Engineer: The target is ferrous iron transport protein A from unclassified Deltaproteobacteria: MMKYTPLPTPTVTSNEPIELSSLSVGDAAVITSVIQDSTMRRLQALGFVPGTAIRVIRRAPLGDPTEYELRGTRISLRKNEARRIRIQLSA

The starting nanobody, numbered sequentially, is: QVQLVESGGGLVRTGGSLRLSCAASGSISSRNFMKWYRQAPGLQREWIATITSKDEAFYASSVEGRFTGSRENEETVYLYLNNLEPEDTAVYYCEVLVFKELKYYWGQGTQVTVSS

Co-folded model of the target and the binder:
């Protein structure tokens, strides 16, 4: 007689921060950290700072850039910019 | 509803120090992000610090090394202002993002004035 054991619930065991660039269209998240450099200083003034909610609005047909919305403003970032931004998914 | 009250502002001399407090009341989750902004007369409101839900602190370059943020609990954060300069004169505001709602709440601000 075979013993039935339910499949375990998948466990996400990542110690690494989630990158903004990994989100799908329609996802919402909160920025948790930003790798600082001269490029990101300009984006800081636009609201790309830790503690800001962000949504993925659309992706260009070729997959880059991606349009995001934060604080009522839509801003496109290239993938190399979005990789510098870490996020926490909203539940 | 969440209400925020900043306190601890005042008049100090150049080189002086202050501690600002931001206290939240109402329904606030442990997963919140508290931010500090400041606005000097005639200037745009400037982000200066974030204290994350995991008690990490991040700073704008203009204040890094001089200002230190900390969290006492889910409802209260501090901002320690050290080595103050006249250019730090501003109204300092606290903002919270309540993670579950993704909604922002602001305080009324506390005035910091740094005399030469």

Analyst: Every structure and effect on binding here comes from computation rather than measurement.

Engineer: What do S30G, V98I and Y104N do in the first round?

Analyst: Binder Ser30 and Val98 have no steady target contact, while Tyr104 hydrogen-bonds to the target's Ala53 backbone and Arg71, also resting against that arginine. The variant ranks far worse, with no reliable pose. Asparagine may be too short to replace tyrosine.

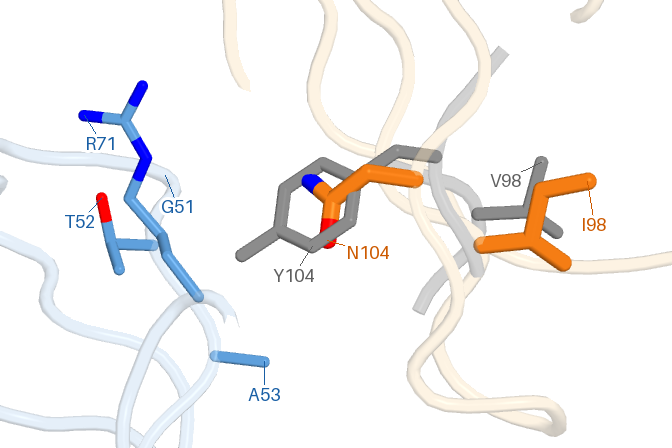
Y104N and V98I are shown near target Ala53 and Arg71, with old side chains gray, new ones orange and target residues blue. Dashes in these pictures mark polar contacts in a single prediction; the text follows the consensus of the predictions, so the two can differ.

Engineer: What about F33L, K35I and Y104W?

Analyst: Binder Phe33 lies against target Val30, Thr32 and Gly51. Binder Lys35 hydrogen-bonds to target Gly51 and Thr52, and Tyr104 to target Ala53 and Arg71. Predicted affinity falls sharply, and placement becomes uncertain. Isoleucine lacks lysine's hydrogen-bonding tip, and tryptophan may be too bulky.

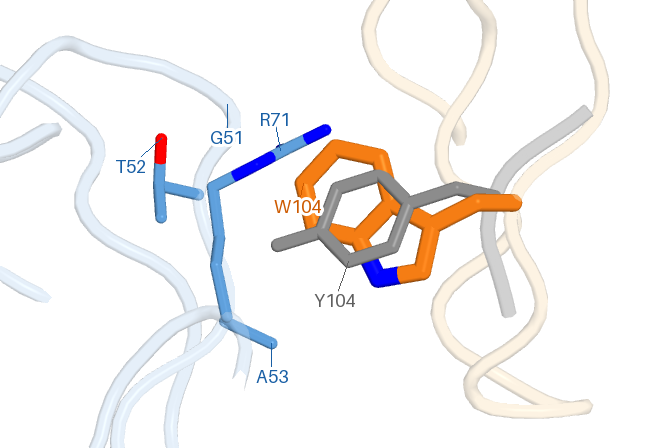
Y104W is overlaid on the earlier pose beside target Ala53 and Arg71.

Engineer: And R31S, L102V and Y104L?

Analyst: Binder Arg31 grazes the target's C-terminus, Leu102 meets target Ser90, and Tyr104 bridges target Ala53 and Arg71. This is a much poorer predicted binder, without a dependable pose. Leucine cannot supply tyrosine's hydrogen bonds, which may contribute.

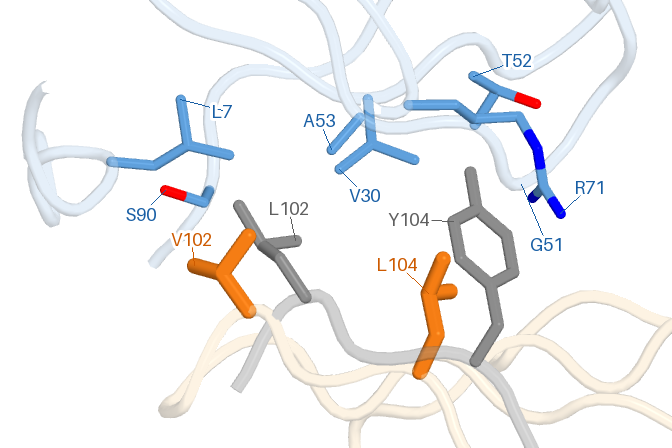
L102V and Y104L appear with target Ala53, Arg71 and Ser90.

Engineer: How do F58R, E95R and Y104Q fare?

Analyst: Binder Phe58 contacts target Ser33 and Pro50, while Glu95 forms a salt bridge with target Arg71, which Tyr104 also engages. The modelled interface deteriorates severely, leaving no trustworthy contacts. Arginine at 95 could turn attraction into repulsion.

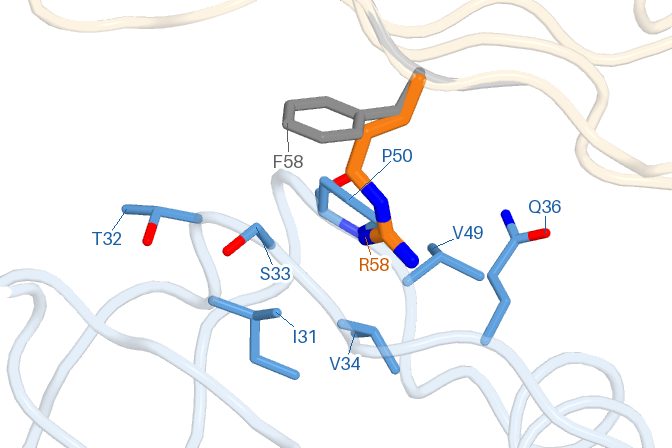
F58R is overlaid on the earlier pose near target Ser33 and Pro50.

Engineer: What happens with F58S, E101R and L102I?

Analyst: Binder Phe58 touches target Ser33 and Pro50, Glu101 has no steady partner, and Leu102 touches target Ser90. The variant ranks better and becomes the best design so far. Ser58 keeps target Pro50, Ile102 meets target Ala53, and Arg101 stays unengaged. Elsewhere, binder Ser61 gains a backbone hydrogen bond to target Gln36, while Arg31 and Phe99 gain packing against target Ala91 and Ala29, respectively. The nanobody may settle more snugly, though no single mutation can be credited.

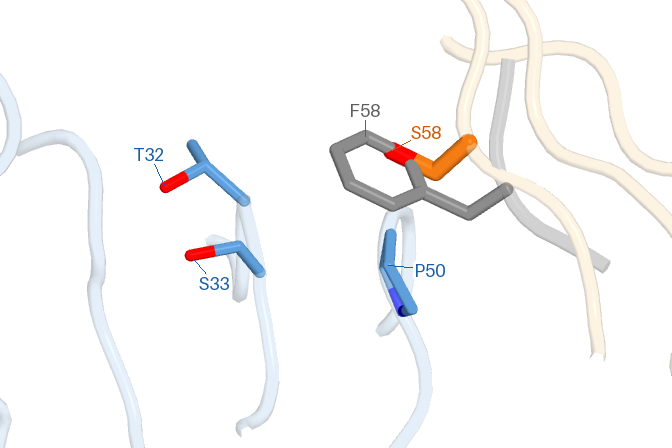
F58S is shown with target Thr32, Ser33 and Pro50.

Engineer: On that design, what about F33L, Y59G and Y104D?

Analyst: Binder Phe33 covers target Val30 and Gly51, Tyr59's backbone bonds to target Gln36, and Tyr104 still engages target Ala53 and Arg71. Predicted affinity falls steeply, and no clear pose emerges. Aspartate could attract arginine, but removing these aromatic rings may cost too much packing.

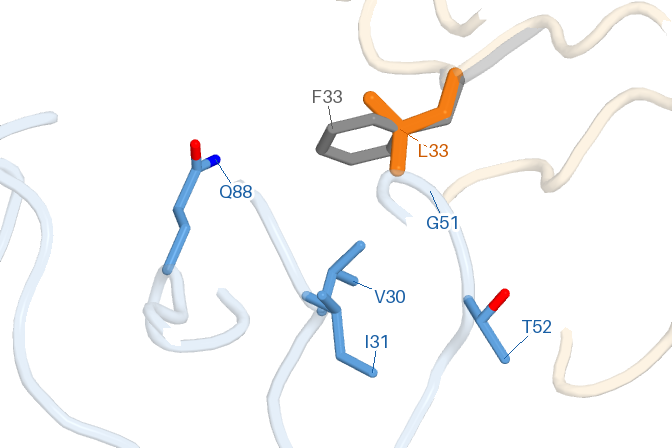
F33L is overlaid on the earlier pose beside target Val30 and Gly51.

Engineer: And K54R, E95R and L97V?

Analyst: Binder Lys54 brushes target Asn15, Glu95 pairs with target Arg71, and Leu97 sits against target Val30, Thr52 and Ala53. This ranks far worse and cannot be placed reliably. Charge reversal and valine's shorter reach are both plausible causes.

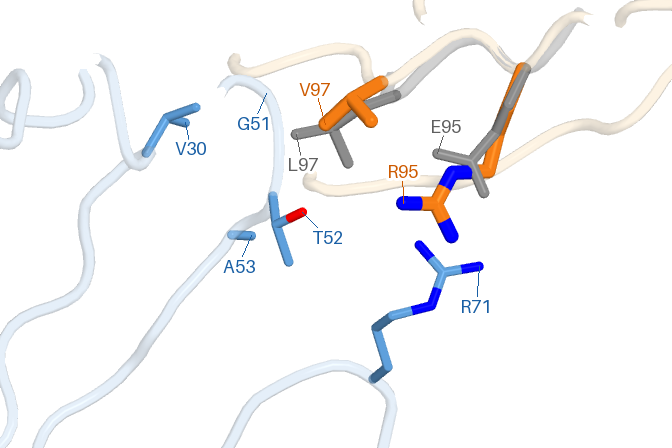
L97V and E95R are overlaid on the earlier pose near target Val30, Ala53 and Arg71.

Engineer: What do I28T, L97F and Y104F give?

Analyst: Binder Ile28 lacks steady contact, while Leu97 and Tyr104 both meet target Ala53. The result is a far poorer predicted binder with an unresolved pose. Phenylalanine may crowd position 97, and at 104 it lacks tyrosine's hydrogen-bonding hydroxyl.

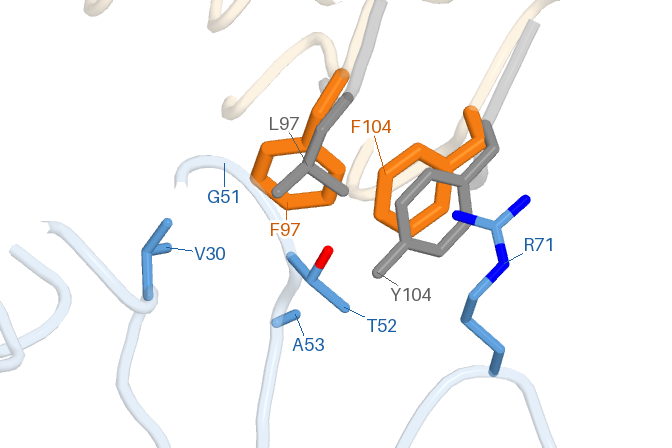
Y104F and L97F are overlaid on the earlier pose beside target Ala53 and Arg71.

Engineer: How about F33M, F99Y and Y104D?

Analyst: Binder Phe33 contacts target Val30 and Gly51, Phe99 spans target Ala29, Val30, Ala53 and Ser90, and Tyr104 holds target Ala53 and Arg71. The modelled interface deteriorates greatly, with no credible arrangement. Lost rings and added polarity may suit this largely nonpolar patch poorly.

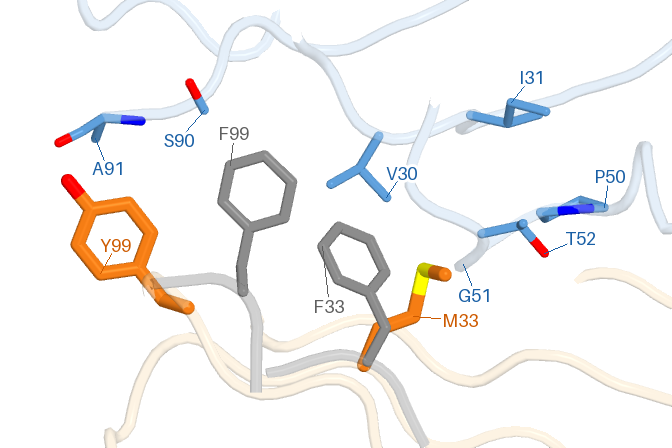
F99Y and F33M are overlaid on the earlier pose near target Val30, Gly51 and Ser90.

Engineer: And N32P, E56G and S58D?

Analyst: Of these binder residues, only Ser58 has a steady partner, target Pro50. The variant ranks worse. Asp58 keeps that contact and the others remain unengaged, so the contacts do not explain it.

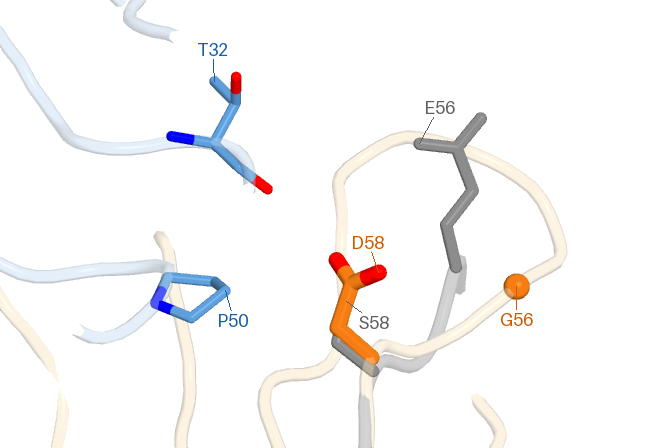
S58D and E56G appear with target Thr32 and Pro50.

Engineer: What follows from R31K, S58T and L97N?

Analyst: Binder Arg31 leans on target Ala91, Ser58 on target Pro50, and Leu97 on target Val30, Thr52 and Ala53. Predicted affinity falls a long way, without a convincing pose. Burying polar asparagine where leucine fits may be costly.

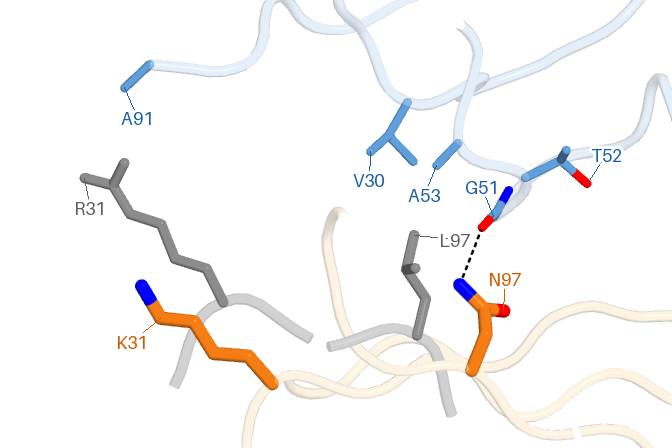
L97N and R31K are shown with target Val30, Ala53 and Ala91.

Engineer: What if R31K accompanies L97F and Y104F?

Analyst: Binder Arg31 touches target Ala91, while Leu97 and Tyr104 share target Ala53. Again the variant ranks far worse, its placement uncertain. Both rounds containing this phenylalanine pair fare alike, suggesting the pair matters without separating its members.

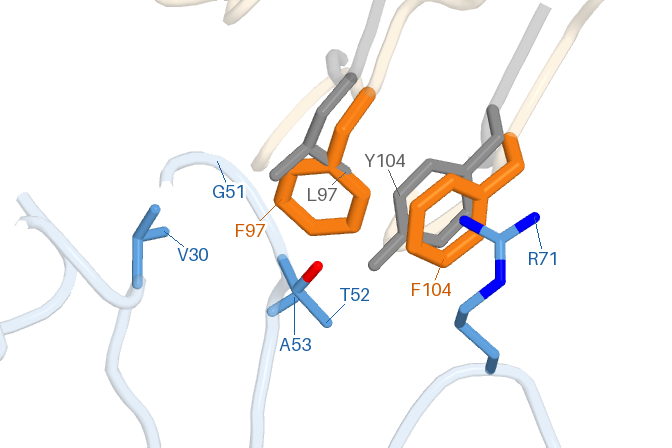
L97F and Y104F appear beside target Val30, Ala53 and Arg71.

Engineer: What does T52I do alone?

Analyst: The binder's Thr52 makes no steady contact. With isoleucine, predicted affinity rises, giving a new best design so far. Ile52 grazes target Thr32, binder Tyr37 gains a hydrogen bond to target Arg71, and Lys35 loses its bond to the target's Thr52. The new side chain's contact is light, so the benefit may be partly indirect.

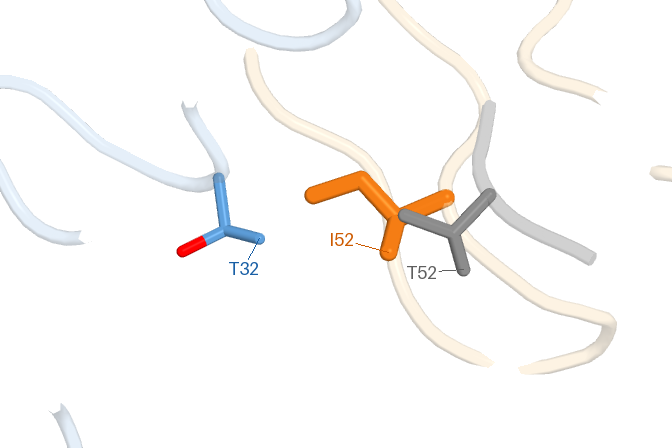
T52I is shown beside target Thr32.

Engineer: How do R31S, T50S and Y59Q fare on top of that?

Analyst: Binder Arg31 skims the target's C-terminus, Thr50 contacts target Pro50 and hydrogen-bonds to its backbone, and Tyr59's backbone bonds to target Gln36. The modelled interface improves, and these mutations carry forward. Ser50 and Gln59 preserve those interactions, while Ser31 brushes target Ala91. Binder Ile52 and Ser61 gain packing against target Pro50 and Gln36, respectively, although Leu97 loses target Val30. Smaller side chains may allow a closer fit around the CDR2 loop.

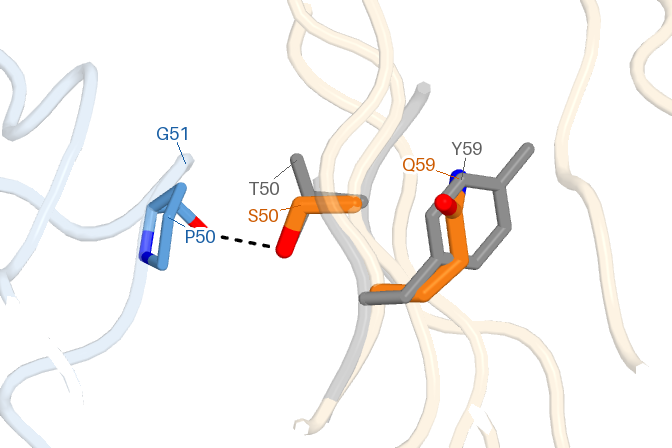
T50S and Y59Q appear with target Pro50 and Gly51.

Engineer: And F33S, K35S and Q59L?

Analyst: Binder Phe33 covers target Val30 and Gly51, Lys35 bonds to that glycine's backbone, and Gln59's backbone bonds to target Gln36. This is a poorer predicted binder. Both serines only graze target Gly51, and Leu59 has no steady contact. Binder Ser58 gains a hydrogen bond to target Thr32, but packing is lost elsewhere, and the serines are probably too small to fill the space.

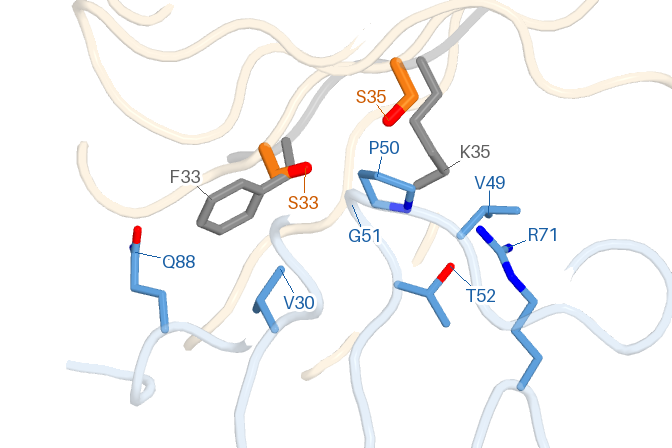
K35S and F33S are shown near target Val30, Pro50 and Gly51.

Engineer: What about S31F?

Analyst: Binder Ser31 lightly touches target Ala91. Phenylalanine ranks worse. It merely brushes target Ser90, and while binder Leu97 regains target Val30, Ser61 loses its packing against target Gln36. The ring may shift the nanobody while adding little contact itself.

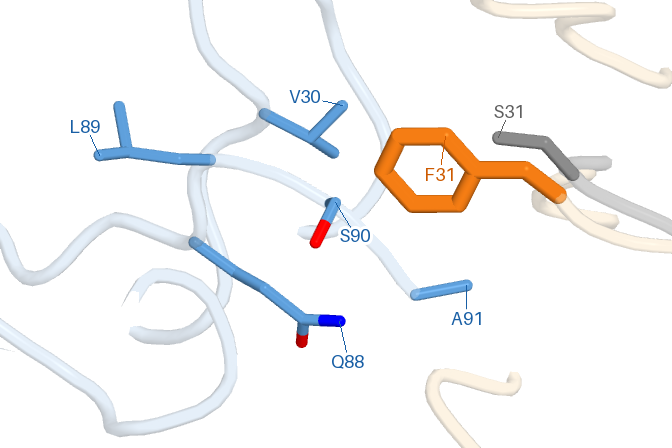
S31F appears with target Gln88, Ser90 and Ala91.

Engineer: Which design is best overall?

Analyst: The one carrying R31S, T50S, T52I, F58S, Y59Q, E101R and L102I, which ranks far better than the start: QVQLVESGGGLVRTGGSLRLSCAASGSISSSNFMKWYRQAPGLQREWIASIISKDEASQASSVEGRFTGSRENEETVYLYLNNLEPEDTAVYYCEVLVFKRIKYYWGQGTQVTVSS

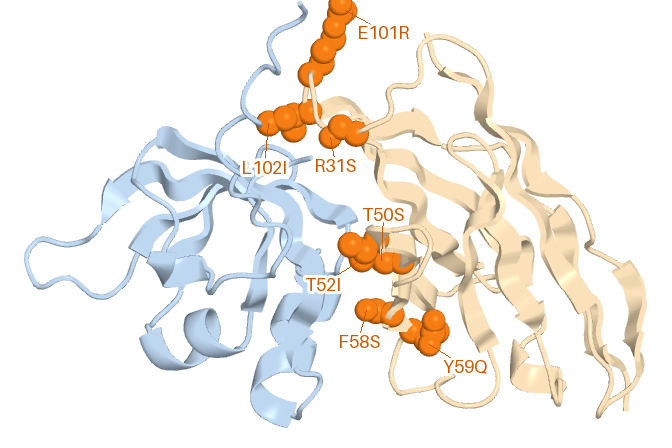
The final complex shows the target in pale blue, the binder in pale orange and mutated side chains as orange spheres.

Engineer: What does this target want from a binder?

Analyst: The predictions favor nonpolar Phe33, Leu97 and Phe99 over the target's Val30 and Ala53 patch, with Lys35 and Tyr104 hydrogen-bonding to its backbone, and acidic Glu95 and polar Tyr37 meeting its Arg71. Around target Pro50, they favor binder Trp47, hydrophobic Ile52 and small serines at 50 and 58, with backbone bonds from 59 and 61 to target Gln36.

They disfavor phenylalanine at binder position 31, and combinations that reverse Glu95's charge or shrink Phe33 and Lys35. Every severe predicted loss involves replacing Tyr104 or Leu97, always alongside other mutations, so keeping both is the cautious choice.